The target was an HTH LytTR-type domain-containing protein from Bacillales.

Target sequence: MIRVGLVDDERLDLEKMVAIMKQIEGVEMVFATQSSEEAYREIKKNEIIFIERTGRTTTIVTTGEKYTTYQTLNELEKKLVERDFFRSHRSFIINIHYVKNFSLYTKHSYLVSFYQTKDTAMMSKEKMEEFQAKYF

Starting nanobody (VHH) sequence, numbered sequentially: QVQLVESGGGLVQAGGSLRLSCAASGSISNILGMGWYRQAPGKQRELVAAIFLTGSTKYADSVKGRFTISRDNAKNTVYLQMNSLKPGDTAVYYCNLIPVGLRGLPRYWGQGTQVTVSS

The two are predicted to dock like this:
């Protein structure tokens, strides 16, 4: 079963995509909404592990599905006002509850590994110092 | 689970020195930070010194230059060398540790060791 989450601020495009996805056998519609606020409430039900920005696309890695959006990490950070999220890098936001390990990657950065996914994130050296001070 | 065993507290005259030790045991793979907090009667627990995974250290302004934190990674042990002690340093000193690899970044505390500085 393929699970797909749809987040789109343009109502027409969202409705069109939902209609197409409902016609495809074996696809489970997780949620459909024209509101970023509604989308983030639904995503929080499937605990977020980390968020990555690559070019114009943001990937939200959860305990269930991966979701994509065009919203920036700055925009998402405002929606994720919980204490459990930390901006670890210009391209990453991590959920501290899922962090398994930090390992040195370069002299200026750390790889972040997680429970429940093989995917990794990054922590810059500057953000690691901030992280240690904040959570100690 | 993680256990912290503190030692080295006691009674000392002003100007004297003490060395606190805190040994961590249990299932510990990686340590985000270890350090010392203190609490005097009627006051809030306050940070004294910390040493982090990166090797960086942090000190309360009131102890900077007098106290030195160090770590023996092989023994998962942290030390606090306290020099030029003042009566205002009198408190219960608590070791704490935050491991990596335990969900939620739980904070572990020792039972505390009394440091009393007489004038």

All structures and binding outcomes described here were computed, and none was tested by experiment.

## Variant 1: G104R

The G104R edit in the binder's CDR3 reduced predicted binding relative to the starting design. Gly104 had only grazed target His97, whereas arginine lay against that residue and formed a backbone hydrogen bond to it. Elsewhere, binder Thr54 gained contact with target Met128, but binder Tyr37 lost its hydrogen bond to the backbone of target Phe136. These mixed changes did not clearly explain the decline, and the starting design remained the current lead.

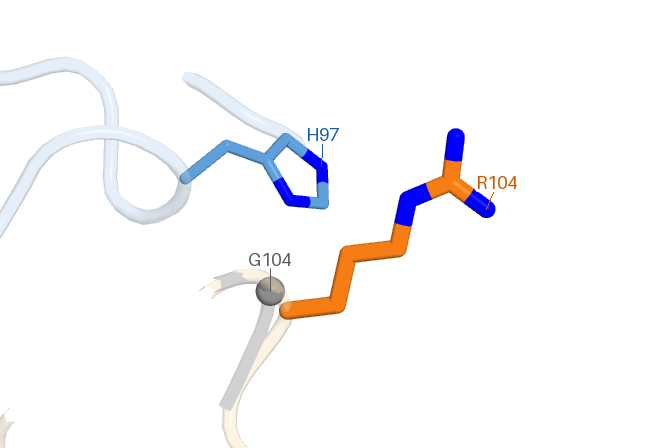
G104R beside target His97, with the old side chain in gray, the new one in orange and the target in blue. Throughout, dashed lines are the polar contacts of just the one model drawn; only those that persist from model to model count as bonds in the text.

## Variant 2: A50I

With A50I in CDR2, the variant scored far below the current lead. Ala50 had rested against target Phe136, but the isoleucine variant could not be placed reliably on the target, so its contacts could not be read. One possibility is that a larger, branched side chain crowded the space occupied by the aromatic ring. Alanine was retained.

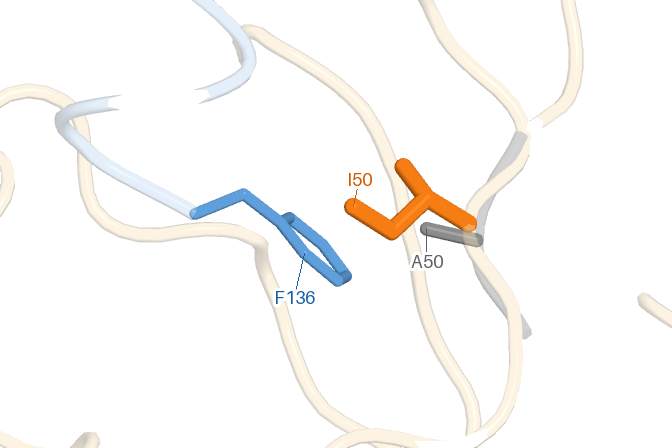
A50I and target Phe136, with the variant superimposed on the earlier design's pose.

## Variant 3: L53F

The CDR2 edit L53F lowered computed binding and was not kept. Leu53 had made a backbone hydrogen bond to target Gln132, which phenylalanine exchanged for packing against target Phe102, Tyr110 and Met128. Binder Leu32 also lost contact with target Gln132, binder Leu47 parted from target Phe136, and binder Thr54 lost its hydrogen bond to target Glu129. Accommodating the ring apparently cost more in the surrounding interface than the new hydrophobic contacts returned.

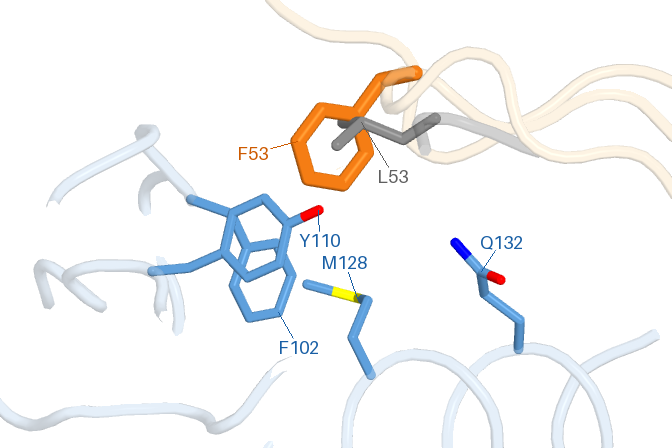
L53F with target Phe102, Tyr110, Met128 and Gln132.

## Variant 4: N96I

N96I, at the base of CDR3, improved predicted binding, and this variant became the current lead. Both asparagine and isoleucine contacted target Phe136, while binder Arg107 stopped packing against that residue after the edit. The benefit therefore probably came from the character of the contact. A nonpolar side chain suits the surface of a phenyl ring, whereas burying an amide strips it of water without necessarily providing a hydrogen-bond partner.

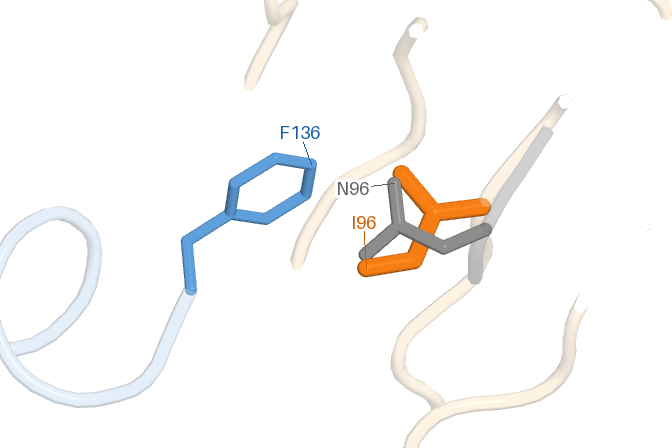
N96I next to target Phe136.

## Variant 5: I98V

Adding I98V in CDR3 raised computed binding, and the edit was carried forward with N96I. Valine, which is one carbon smaller than isoleucine, preserved the contact with target Phe136. The contacts alone did not account for the gain, although the shorter side chain may have fitted more easily around a ring that also touched binder Ile96.

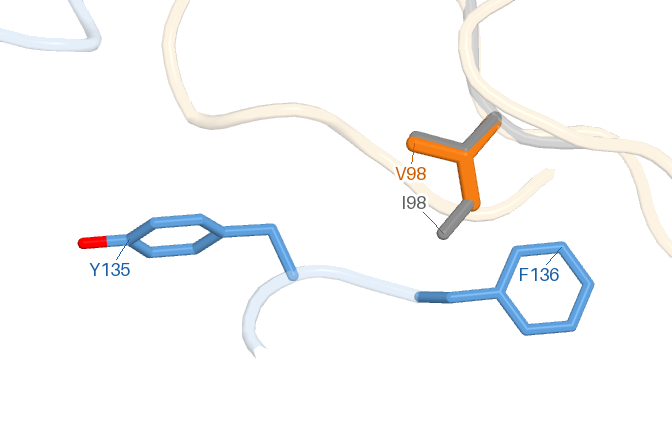
I98V with target Tyr135 and Phe136.

## Variant 6: S56E

The variant carrying S56E in CDR2 was far inferior by the score and was set aside. Ser56 had hydrogen-bonded to target Glu129, and glutamate instead placed a negative charge near that acidic side chain. Hydrogen bonds also disappeared between binder Thr54 and target Glu129, the binder Leu53 backbone and target Gln132, and the binder Gly101 backbone and target Tyr115. Charge repulsion was the likely cause, and new contacts from binder Leu32 to target Tyr135 and from binder Val100 to target Val99 did not compensate.

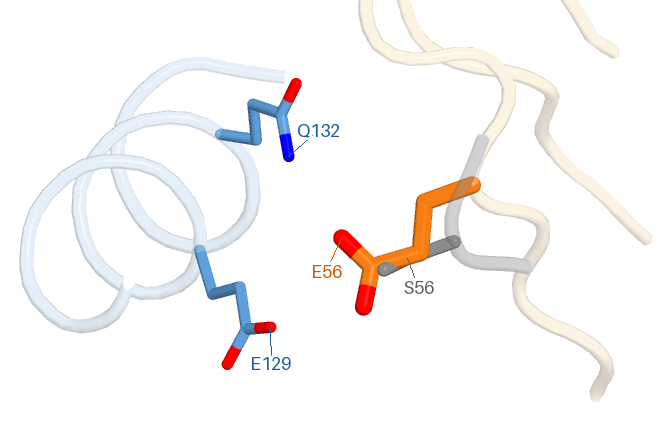
S56E with target Glu129 and Gln132.

## Variant 7: N30Q

With N30Q in CDR1, the variant scored above the current lead and replaced it, so that N30Q joined N96I and I98V. Asn30 had formed a hydrogen bond to target Asn101. Glutamine instead lay along Asn101 and hydrogen-bonded to the backbone of target Phe102. Its extra methylene group plausibly let the same amide chemistry reach a main-chain partner while adding some packing.

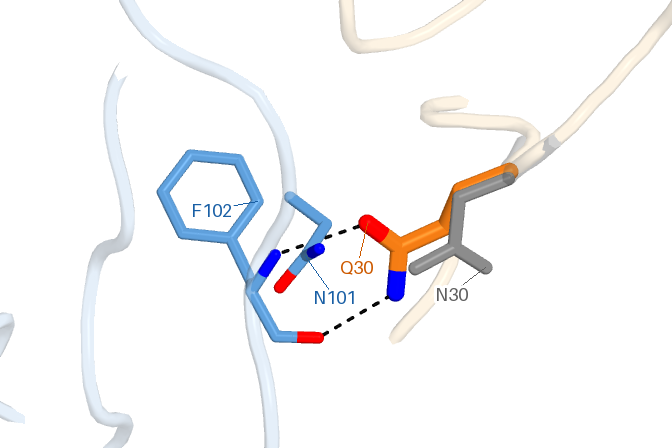
N30Q beside target Asn101 and Phe102.

## Variant 8: F52R

F52R in CDR2 reduced predicted binding, and phenylalanine was retained. Phe52 had touched both Gln132 and Phe136 of the target, but arginine kept only the Gln132 contact. Binder Leu47 and Ile96 also separated from Phe136, and binder Thr54 from target Met128.

In exchange, binder Ser29 and Lys58 gained hydrogen bonds to the backbones of target Lys100 and Phe136, respectively, and binder Leu32 reached target Tyr135. The result suggested that these additions were worth less than the hydrophobic enclosure of the Phe136 ring.

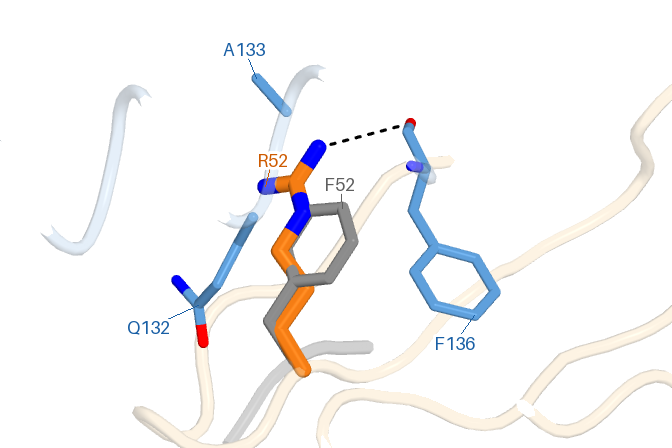
F52R with target Gln132, Ala133 and Phe136.

## Variant 9: G33P

After the G33P edit in CDR1, computed binding went down sharply, and the current lead stood. Gly33 had made only marginal contact with target Phe136, and the proline variant yielded no dependable bound arrangement to compare. Proline restricts backbone angles, removes an amide hydrogen and adds bulk, any of which might have disturbed the binder's surface close to Phe136.

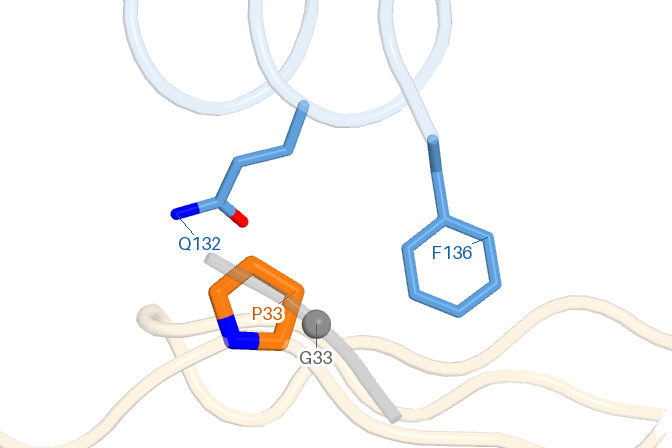
G33P with target Gln132 and Phe136.

## Variant 10: V100A

The CDR3 edit V100A gave a variant that scored below the current lead and was dropped. Val100 had spanned target Asn101 and Phe102, whereas alanine reached only Phe102. New contacts appeared from binder Tyr37, Phe52 and Leu53 to target Phe136, Ala133 and Met128, respectively. They seemingly failed to replace the surface covered by valine's methyl groups.

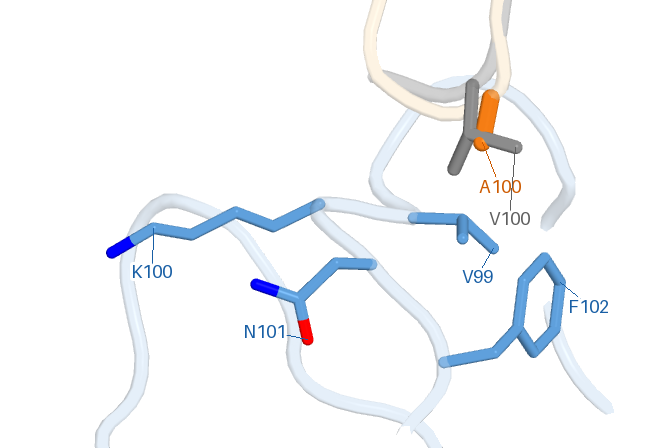
V100A with target Val99, Lys100, Asn101 and Phe102.

## Variant 11: L53V

L53V in CDR2 greatly reduced predicted binding, so leucine stayed. Valine only skimmed target Met128 and Gln132, and the backbone hydrogen bond to Gln132 was gone. Binder Thr54 lost its packing against target Glu129, and binder Val100 lost touch with target Asn101, although binder Gln30 gained a hydrogen bond to Asn101. Since both the larger phenylalanine and the smaller valine gave up the bond to Gln132, leucine's shape may have helped to hold this stretch of backbone in position.

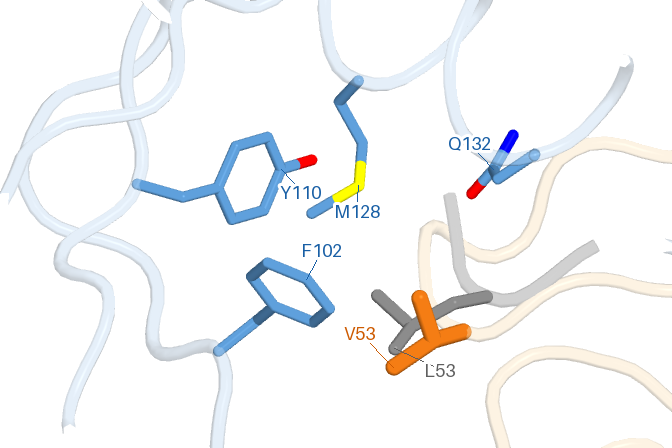
L53V with target Phe102, Tyr110, Met128 and Gln132.

## Variant 12: F52Q

The variant with F52Q in CDR2 was inferior by the score and was not adopted. Glutamine stayed against target Gln132 and hydrogen-bonded to its side chain and backbone, but lacked phenylalanine's contact with target Phe136. Binder Gln30 gained packing with target Phe102 and binder Leu32 with target Tyr135, while binder Val100 lost contact with target Asn101. As with arginine, a polar residue appeared unable to make up for the missing aromatic contact, even with added hydrogen bonds.

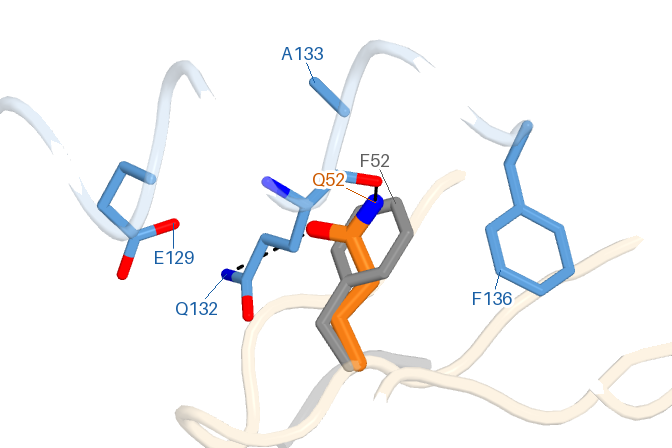
F52Q with target Glu129, Gln132, Ala133 and Phe136.

## Variant 13: R107W

When R107W was introduced in CDR3, computed binding went down, and arginine was kept. Arg107 had hydrogen-bonded to the backbone of target Phe136. Tryptophan leaned against that residue instead, and the binder's framework residue Leu47 lost contact with it. Because Phe136 ends the modeled target chain, its backbone oxygens may have been better served by a flexible, positively charged donor than by another ring.

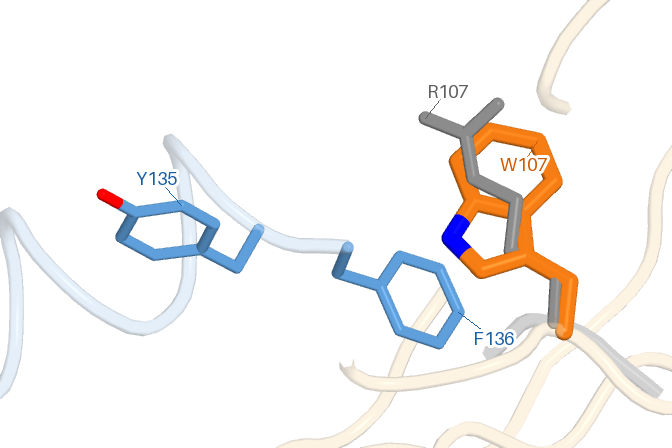
R107W beside target Tyr135 and Phe136.

## Variant 14: L105V

L105V in CDR3 scored below the current lead and was not carried forward. Leu105 had covered a hydrophobic patch formed by target Ile96, Phe131 and Tyr135, whereas valine made no persistent contact with the target. The binder also lost the contact from Val100 to target Asn101 and the hydrogen bond from the Gly101 backbone to target Tyr115. Binder Gln30 gained a hydrogen bond to target Asn101 and binder Leu32 met target Tyr135, but valine's shorter reach probably outweighed these gains.

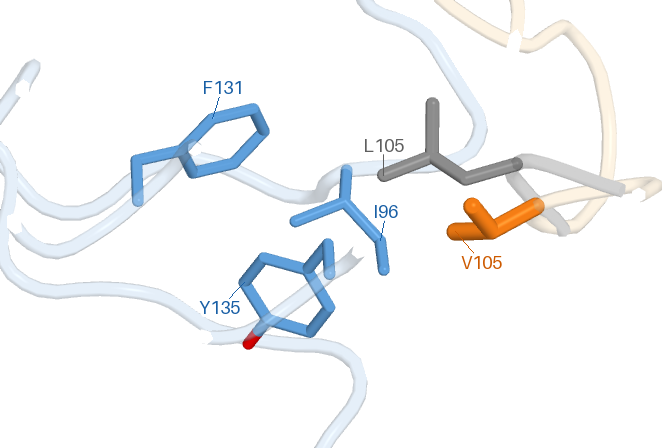
L105V with target Ile96, Phe131 and Tyr135.

## Variant 15: L32T

With the CDR1 edit L32T, predicted binding was strongly reduced, and leucine was retained. Leu32 had sat against Phe131 and Gln132 on a target helix, while threonine only brushed those residues and target Phe102. Binder Tyr37, Phe52 and Leu53 picked up contacts with target Phe136, Ala133 and Phe102, respectively. Even so, the shorter, more polar side chain probably left the helix face poorly covered.

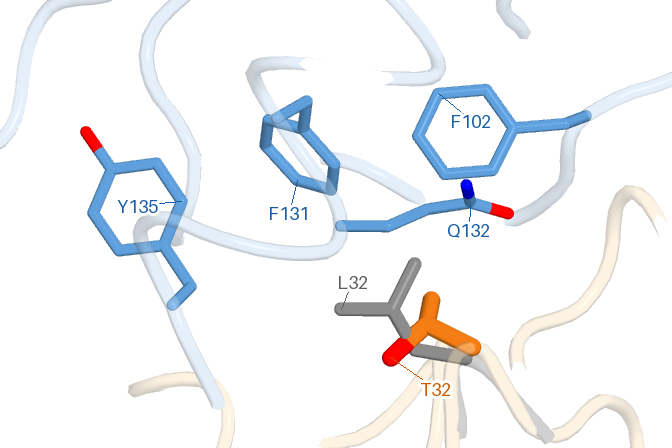
L32T with target Phe102, Phe131, Gln132 and Tyr135.

## Variant 16: S56T

S56T in CDR2 left predicted binding essentially unchanged, and the current lead kept its serine. Both residues hydrogen-bonded to target Glu129. Set against the glutamate variant, this suggested that a small, neutral hydroxyl side chain suited the site and that an added methyl group mattered little.

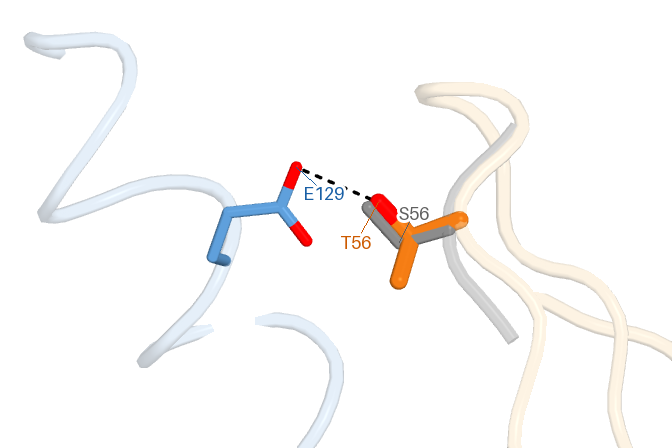
S56T next to target Glu129.

## Final design and target preferences

The best design combined N30Q, N96I and I98V. It scored far above the starting nanobody, and its interface was predicted with confidence.

Final sequence: QVQLVESGGGLVQAGGSLRLSCAASGSISQILGMGWYRQAPGKQRELVAAIFLTGSTKYADSVKGRFTISRDNAKNTVYLQMNSLKPGDTAVYYCILVPVGLRGLPRYWGQGTQVTVSS

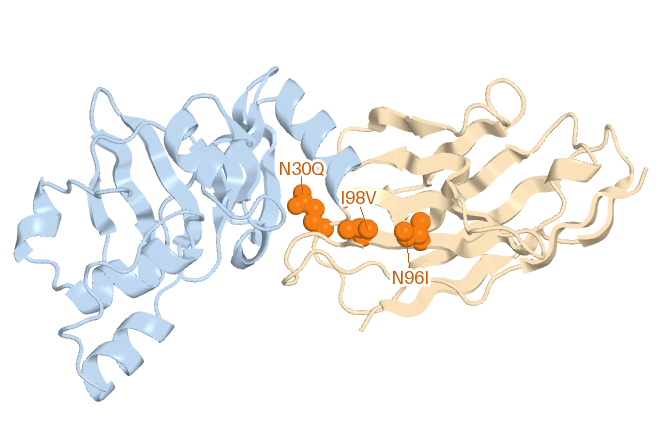
The whole final complex, with the target in pale blue, the binder in pale orange and the side chains that differ from the start as orange spheres.

The predictions favored a close-fitting hydrophobic pocket for target Phe136, built from binder Leu47, Ala50, Phe52, Ile96 and Val98. Among the residues tried, this meant alanine at position 50, an aromatic ring at 52, isoleucine at 96 and valine at 98, with glycine nearby at 33. Beyond the pocket, they favored aliphatic side chains long enough to reach the target: binder Leu32 against Phe131 and Gln132, binder Val100 against Asn101 and Phe102, and binder Leu105 against the target's Ile96, Phe131 and Tyr135.

The preferred polar contacts ran from binder Gln30 to the target Phe102 backbone, from the binder Leu53 backbone to target Gln132, from serine or threonine at binder position 56 to target Glu129, and from binder Arg107 to the target Phe136 backbone. Binder Thr54 also hydrogen-bonded to target Glu129 and Gln132, and binder Arg103 formed a salt bridge with target Glu47, although neither binder position was varied.

The predictions weighed most heavily against a negative charge near target Glu129 and against isoleucine at binder position 50, proline at 33, valine at 53 and threonine at 32. They also disfavored polar replacements at 52, shorter side chains at 100 and 105, and the bulkier residues tried at 53, 104 and 107, each of which gained contacts while established ones were lost.